# Changing a minibinder against orotate phosphoribosyltransferase

The target is orotate phosphoribosyltransferase from Gemmatimonadota.

Target sequence: MSPDGLAVIGRLGLSTIQQSGWHVDAVGGMTLGADPVSYAISYASAGLSRPLRAFTVRKEAKTHGTEKLIEGPFRSGDKVVVIEDVITTGGSALRAIEAVRAEGGTVSGVLAVVDREEGGREKLESTGVSVIALATARQIMSVLEKHGDQRP

Starting binder: MSKKEREKDILFRIFLFFAAIFYLIYKARNNPEFKEEVKDLTLENFKEMKKSMIRRLRKFAKKYGFDYSDVEDILEDFFDAIEEDLRNQ

Backbone model:
Amino acid sequence: MSPDGLAVIGRLGLSTIQQSGWHVDAVGGMTLGADPVSYAISYASAGLSRPLRAFTVRKEAKTHGTEKLIEGPFRSGDKVVVIEDVITTGGSALRAIEAVRAEGGTVSGVLAVVDREEGGREKLESTGVSVIALATARQIMSVLEKHGDQRP
Amino acid sequence: MSKKEREKDILFRIFLFFAAIFYLIYKARNNPEFKEEVKDLTLENFKEMKKSMIRRLRKFAKKYGFDYSDVEDILEDFFDAIEEDLRNQ
Repeated sequence: MSPDGLAVIGRLGLSTIQQSGWHVDAVGGMTLGADPVSYAISYASAGLSRPLRAFTVRKEAKTHGTEKLIEGPFRSGDKVVVIEDVITTGGSALRAIEAVRAEGGTVSGVLAVVDREEGGREKLESTGVSVIALATARQIMSVLEKHGDQRP
Repeated sequence: MSKKEREKDILFRIFLFFAAIFYLIYKARNNPEFKEEVKDLTLENFKEMKKSMIRRLRKFAKKYGFDYSDVEDILEDFFDAIEEDLRNQ
């Protein structure tokens, strides 16, 4: 990933969260796809009076009594935005939501970079969770239609 | 999911993520609320970003043995649209 591209994602993601009305202490999602986006948003927030912390959700817990799925600066009581790079079925986001709740956090919403429009947003919303996607597959492809479509 | 299907899905996800970056740059440049967030982007920086991403896509496609030409063509059309907008600023 180009540093400039990741920086753009971080700034736009932060701006979207700020405009959402969501109350947020931390951002994070399932490793590995969410991690660069979560870190980019956290980095962009460094100048705020209360910067956003970034955490990671593991696929599998470690093997002993401190076996938490969440790594990084997450605290019980945090209000969280769950991060996805690409939503497909919504399963990855649901796993992250479950992990956050199990560790005492609350989920203000899900922020995705891309919604593939394959039902994942609807599945998440059906559980009562708010979802914002920065882009949909249709929106992305519409730029190509605007510049390449030659139909009379 | 078979190995071939998993690799195809991974590549499509990577394609969508790269395409989303360029779409969001395009959207942000045309929206006063977000224009500040992309103010540092120049035609030169964008061209360097494009070269790097195309090289990565080709490398990834070669590693997994899939035909990247259709994906590359779609990305190039996307790049051309953004370059045209940057040039006209």

Every structure and outcome here was computed, and none was measured in an assay.

## 1. F34L and E37Y

Binder F34, in a loop, rested against target L12 and S15, while E37 in helix 2 lay along target R11 and hydrogen-bonded to it through backbone. With F34L and E37Y, predicted binding was essentially unchanged, so the starting design remained the parent. L34 met target R11 and L12, and Y37 touched A7 and hydrogen-bonded to R11. One set of contacts seems to have replaced a comparable one.

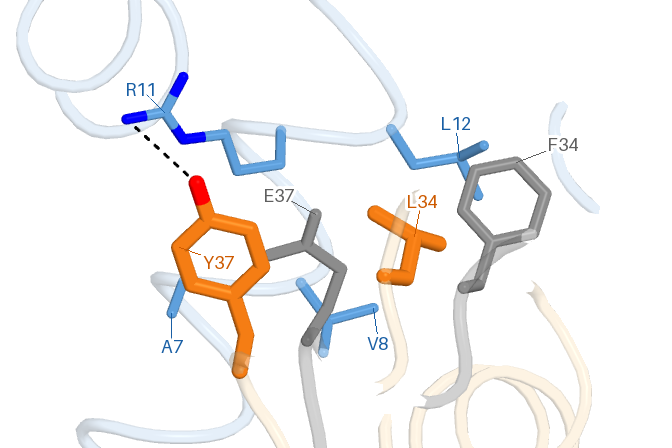
E37Y and F34L near target A7, V8, R11 and L12, with the old binder overlaid on the new pose, old side chains gray, new ones orange and target residues blue. Throughout, dashed lines are the polar contacts of just the one model drawn; the description keeps to bonds found in a majority of the models.

## 2. F12Q and F78H

Binder F12 in helix 1 lay against target R116, and F78 in helix 4 covered target I140, V143 and L144. Predicted affinity fell when they became glutamine and histidine. Q12 only grazed R116, and H78 hydrogen-bonded to the L144 backbone but left I140 and V143. Both changes traded nonpolar surface for polar groups, and either could be responsible.

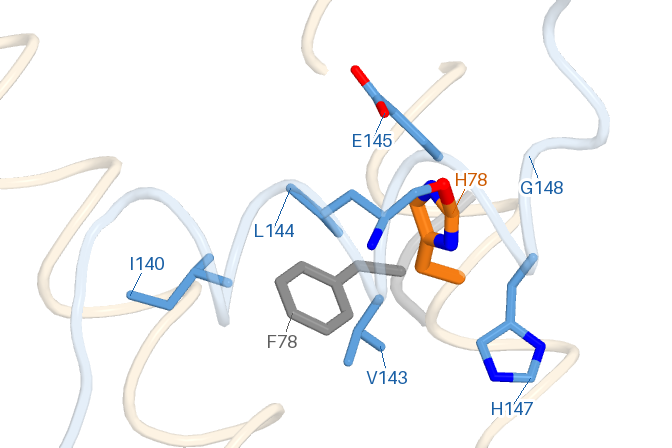
F78H beside target I140, V143, L144 and H147.

## 3. M53W

Binder M53 in helix 3 had no consistent contact with the target. M53W ranked about level with the parent and was not kept. Even tryptophan only brushed target D4, suggesting that this position is too peripheral for bulk to help.

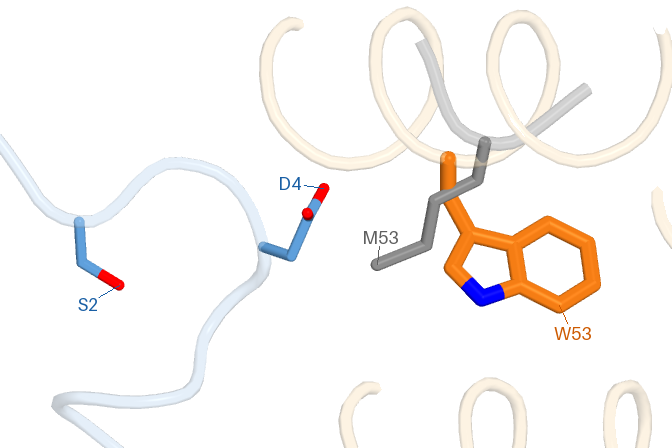
M53W near target S2 and D4.

## 4. E37Y

This mutant changed only binder E37, the neighbor of target R11. Predicted affinity held steady, and the parent stayed. Y37 kept both the contact with R11 and the backbone hydrogen bond, so the glutamate's charge appeared dispensable.

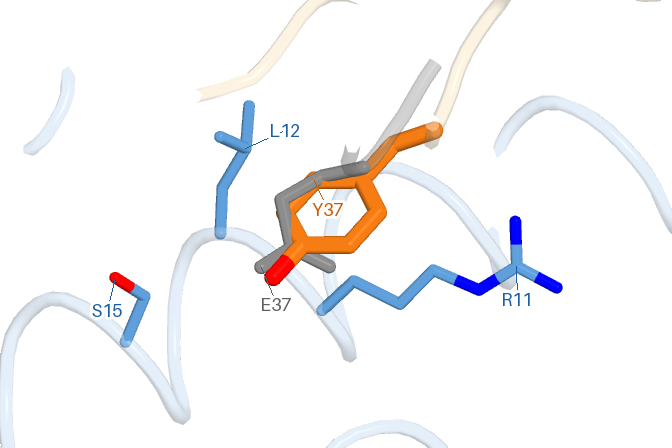
E37Y with target R11, L12 and S15.

## 5. D40S and I74R

Binder D40 in helix 2 had no stable target contact, and I74 in helix 4 touched target L144. Together, D40S and I74R raised predicted affinity, making this mutant the parent. S40 stayed clear of the target and R74 hardly reached L144. Elsewhere, binder L16 gained target I140, while binder Y23 lost it and I21 lost target M1. These contacts do not explain the gain, and neither change can be credited separately.

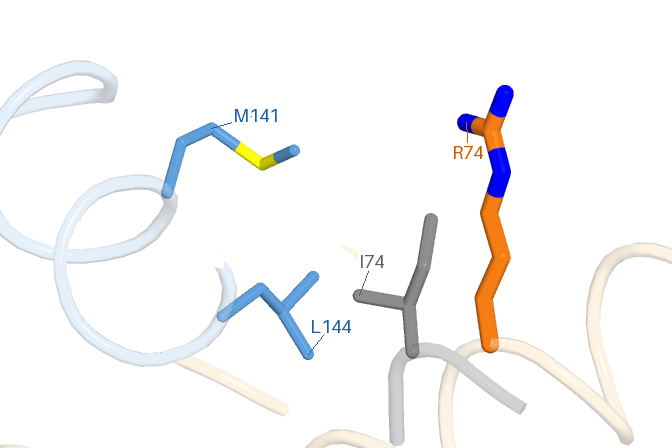
I74R near target M141 and L144.

## 6. F78W

Binder F78, seated on target I140, V143 and L144, was enlarged to tryptophan. The calculation disfavored it. W78 retained V143 and L144 but met I140 through a backbone hydrogen bond, and binder L24 lost target I9. The larger ring may have fitted this hydrophobic patch less closely.

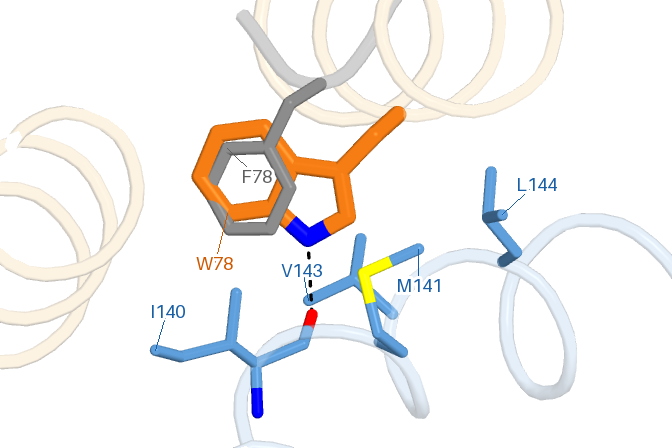
F78W among target I140, M141, V143 and L144.

## 7. D9H and F78L

Binder D9 in helix 1 formed a salt bridge with target R116, and F78 spanned the I140 patch. Predicted binding was reduced with histidine at 9 and leucine at 78. H9 made no lasting contact, and L78 reached target V143 and L144 but not I140. The lost charge pair and the smaller hydrophobic side chain are both plausible causes.

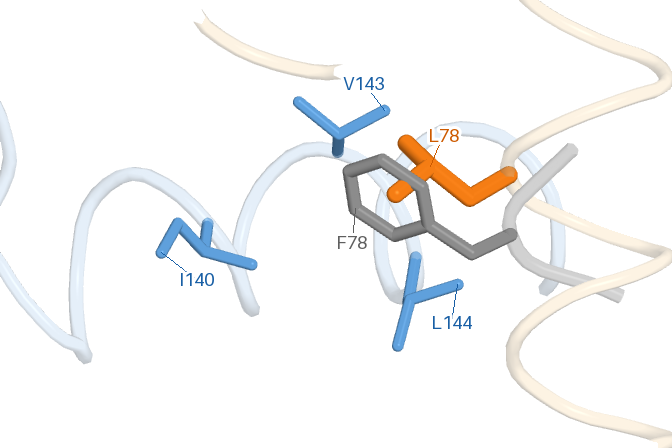
F78L facing target I140, V143 and L144.

## 8. F15Y and S52N

Binder F15 in helix 1 leaned on target M141, while S52 in helix 3 just brushed target S2. The mutant carrying F15Y and S52N ranked worse. Y15 still met M141, N52 had no regular partner, and binder F34 lost target S15. The added hydroxyl may suit a nonpolar neighbor poorly, but its effect cannot be separated from that of S52N.

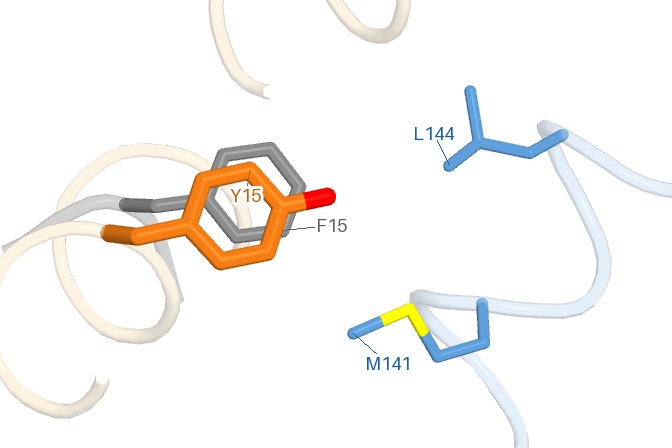
F15Y next to target M141 and L144.

## 9. D9W and Y23M

Here tryptophan replaced binder D9, the partner of target R116, and methionine replaced Y23, which lay in helix 1 against target A135, Q139 and V143. Predicted affinity dropped sharply. W9 could form no salt bridge and scarcely touched R116. M23 kept the tyrosine's neighbors and added target I140, though a flexible chain may fill that space less well than a ring. Either change could account for the drop.

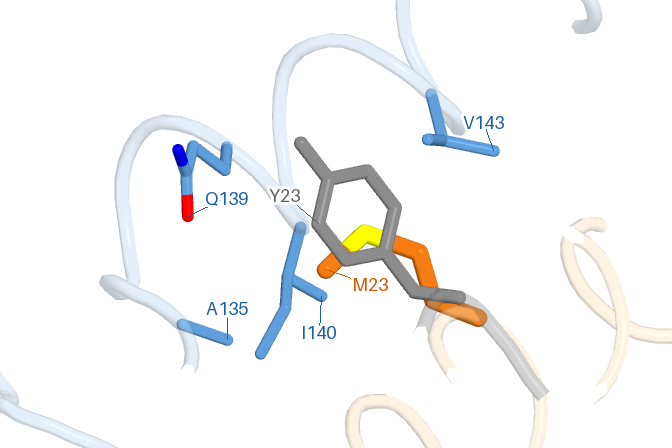
Y23M with target A135, Q139, I140 and V143.

## 10. R13Y and E37Y

Binder R13 in helix 1 had begun with a salt bridge to target D85, but in the current parent it only skimmed D85, V86, T88 and R116. Binder E37 still lay along target R11. With tyrosine at both positions, predicted binding improved, and this became the parent.

Y13 hydrogen-bonded to target D85 and sat against D85 and V86, while Y37 spread over target A7, V8 and R11. Tyrosine offers a hydrogen-bond donor on a nonpolar ring, which suits an aspartate beside a valine. Since E37Y alone had been neutral, R13Y is the likelier contributor, although that comparison used an earlier parent.

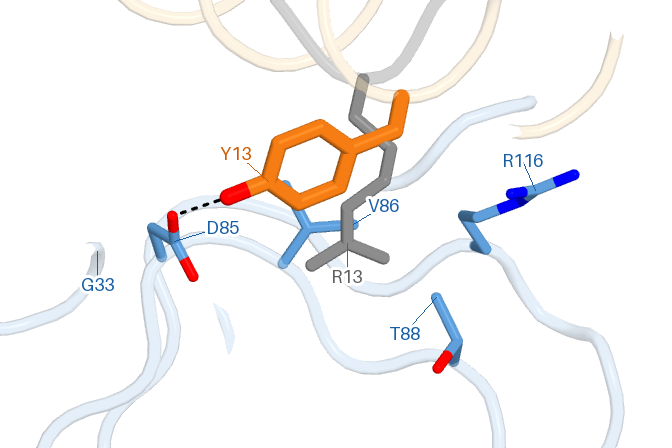
R13Y near target G33, D85, V86, T88 and R116.

## 11. A20M

Binder A20 in helix 1 lightly touched target V113, V114, A135 and I140. Methionine there decreased predicted affinity. M20 reached V113 and V114, but binder F17 lost target V37 and V113, binder Y37 lost target R11, and binder D9 came near the like-charged target E118. The longer side chain probably crowded its neighbors and shifted the binder.

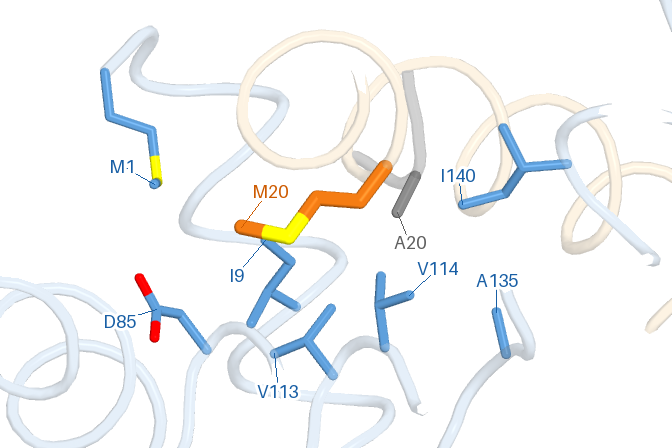
A20M surrounded by target M1, I9, D85, V113, V114, A135 and I140.

## 12. F78M

Methionine took the place of binder F78 over target I140, V143 and L144. This mutant ranked far worse. M78 touched the same residues, yet binder D9 lost its salt bridge to target R116, and binder L16 and L24 lost target I140 and I9, respectively. Considered alongside the earlier variants, this suggests that phenylalanine's particular size and flat, nonpolar shape help position the whole binder.

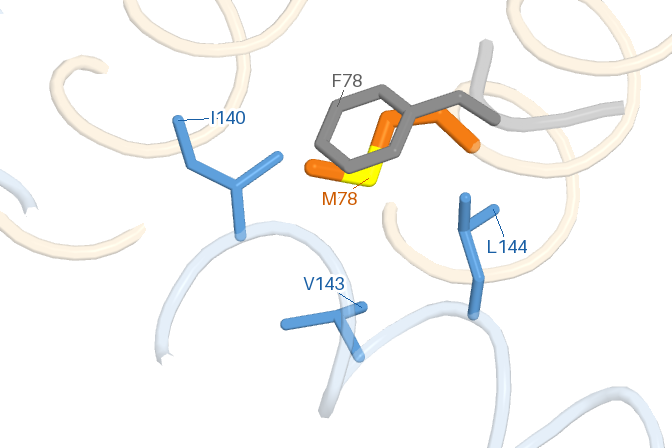
F78M against target I140, V143 and L144.

## 13. Y13R and F78M

Binder Y13, hydrogen-bonded to target D85, reverted to arginine, and F78 on the I140 patch again became methionine. Predicted binding was greatly reduced. R13 formed a salt bridge with target D85 and touched V86, while M78 missed target V143. F78M alone had already caused a large fall, so this says little about the reversion, except that the salt bridge did not rescue it.

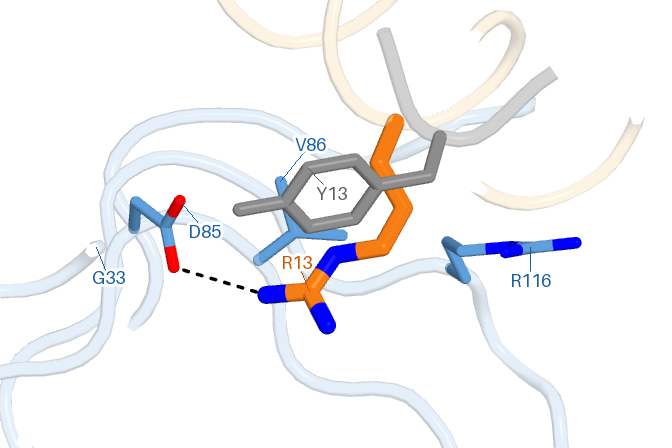
Y13R beside target G33, D85, V86 and R116.

## 14. F15W

Binder F15, which rested on target M141, became tryptophan. Predicted affinity fell, even though W15 kept M141 and added target I140, and binder Y13, L16 and Y23 also gained neighbors. The contacts offer no clear explanation. Both replacements tried here were larger than phenylalanine and carried a polar group, which may suit this spot less well.

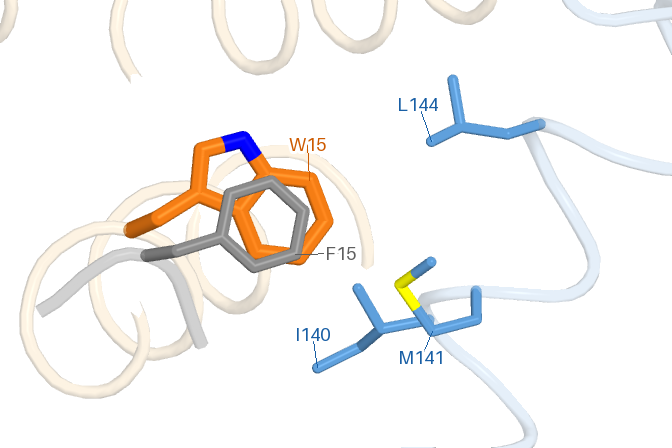
F15W with target I140, M141 and L144.

## 15. N45S

Binder N45 in helix 3 made only glancing contact with target D4. Serine was favored by the calculation, and the mutant became the parent. S45 was just as marginal a contact, but binder Y37 gained a hydrogen bond to target D4, binder E84 gained one to target H147, and binder L16 reached target V114 as L24 left target I9. The benefit was probably indirect, perhaps from the smaller side chain letting the binder settle differently.

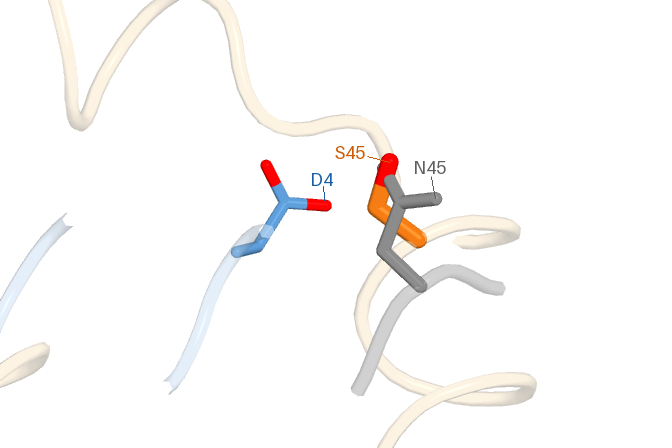
N45S near target D4.

## 16. I21T and Y23V

In helix 1, binder I21 nestled against target M1, G5 and I9, and Y23 against target A135, Q139 and V143. Changing them to threonine and valine lowered predicted affinity steeply. The complex could not be modelled with confidence, so no new contacts can be described. Both changes removed nonpolar surface and introduced beta-branched residues that tend to suit helices poorly, which may explain the result.

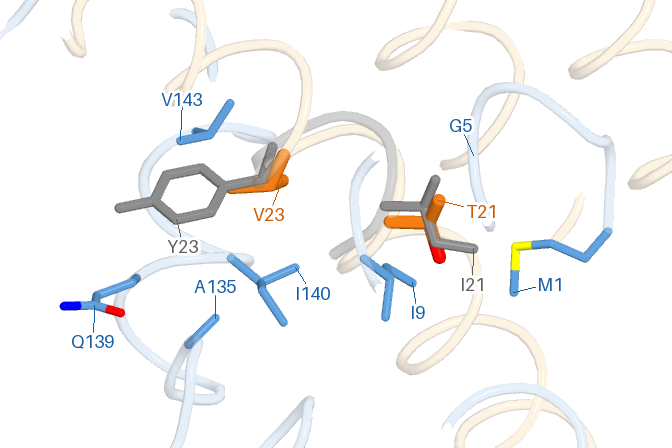
I21T and Y23V with target M1, G5, I9, A135, Q139, I140 and V143.

## 17. L41I

Binder L41, in a loop, touched target D4. Swapping it for its isomer isoleucine brought a large decrease in predicted affinity. I41 no longer held contact with the target, and the hydrogen bonds from binder Y37 to target D4 and binder E84 to target H147 disappeared. Branching closer to the backbone may have disturbed the loop and, through it, the wider fit.

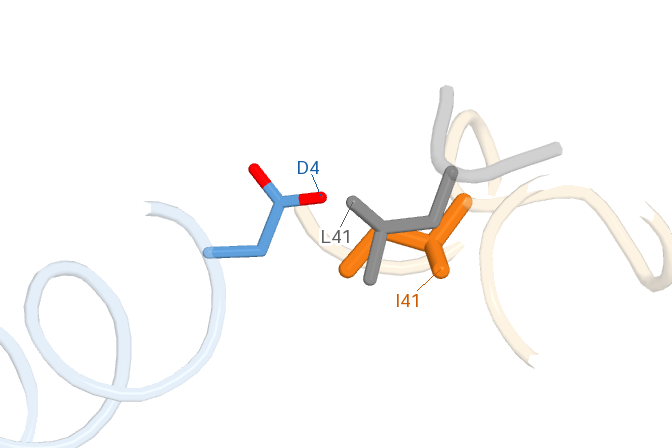
L41I beside target D4.

## 18. Y23V

This time binder Y23, lying across target A135, Q139 and V143, became valine with no other change. The calculation strongly disfavored it. V23 only grazed V143, binder Y37 lost target D4 and V8, and binder A81 lost its backbone hydrogen bond to target H147. Valine was probably too short to span the site. Y23V was therefore enough for a large loss, leaving the effect of I21T unknown.

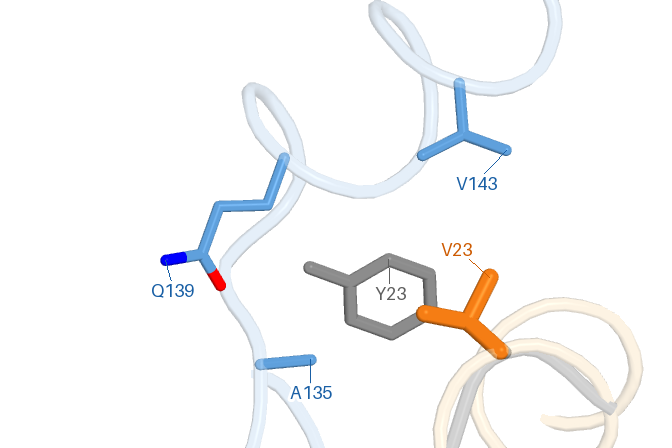
Y23V facing target A135, Q139 and V143.

## The best design

The best design was mutant 15, carrying R13Y, E37Y, D40S, N45S and I74R. It ranked far better than the start, with a confidently predicted interface.

Its sequence: MSKKEREKDILFYIFLFFAAIFYLIYKARNNPEFKEYVKSLTLESFKEMKKSMIRRLRKFAKKYGFDYSDVEDRLEDFFDAIEEDLRNQ

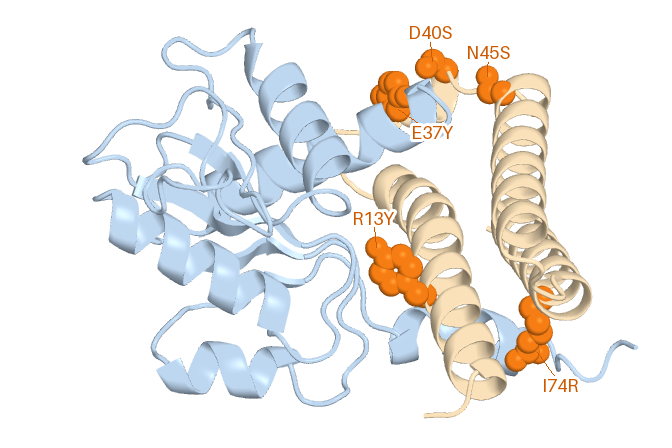
The final complex, with the target pale blue, the binder pale orange and side chains that differ from the start as orange spheres.

## What this target wants

The predictions favor a largely hydrophobic helix 1, with binder L16, F17, I21, L24 and I25 covering target residues that include M1, V8, L12, V113, V114 and I140. They favor a small side chain at binder position 20, tyrosine at 23, phenylalanine at 15 beside target M141, and phenylalanine at 78 over target I140, V143 and L144. The binder's loop position 41 preferred leucine to isoleucine.

Around this core, the best model paired binder D9 and F12 with target R116, binder Y13 with target D85, and binder Y37 with target D4 and R11. At the end of helix 4, binder E84 and D85 met target H147, and the binder's D85 also formed a salt bridge with target K146. Support for positions 9, 12 and 13 came only from combined changes, as did that for S40 and R74. Serine at 45 helped on its own.

The calculations argue against enlarging binder positions 15 or 20, shortening 23, replacing F78 or branching 41 near the backbone, and they suggest caution in removing the charge at 9. Added contacts were no guarantee of higher predicted affinity, and shape seemed to matter as much as hydrophobicity.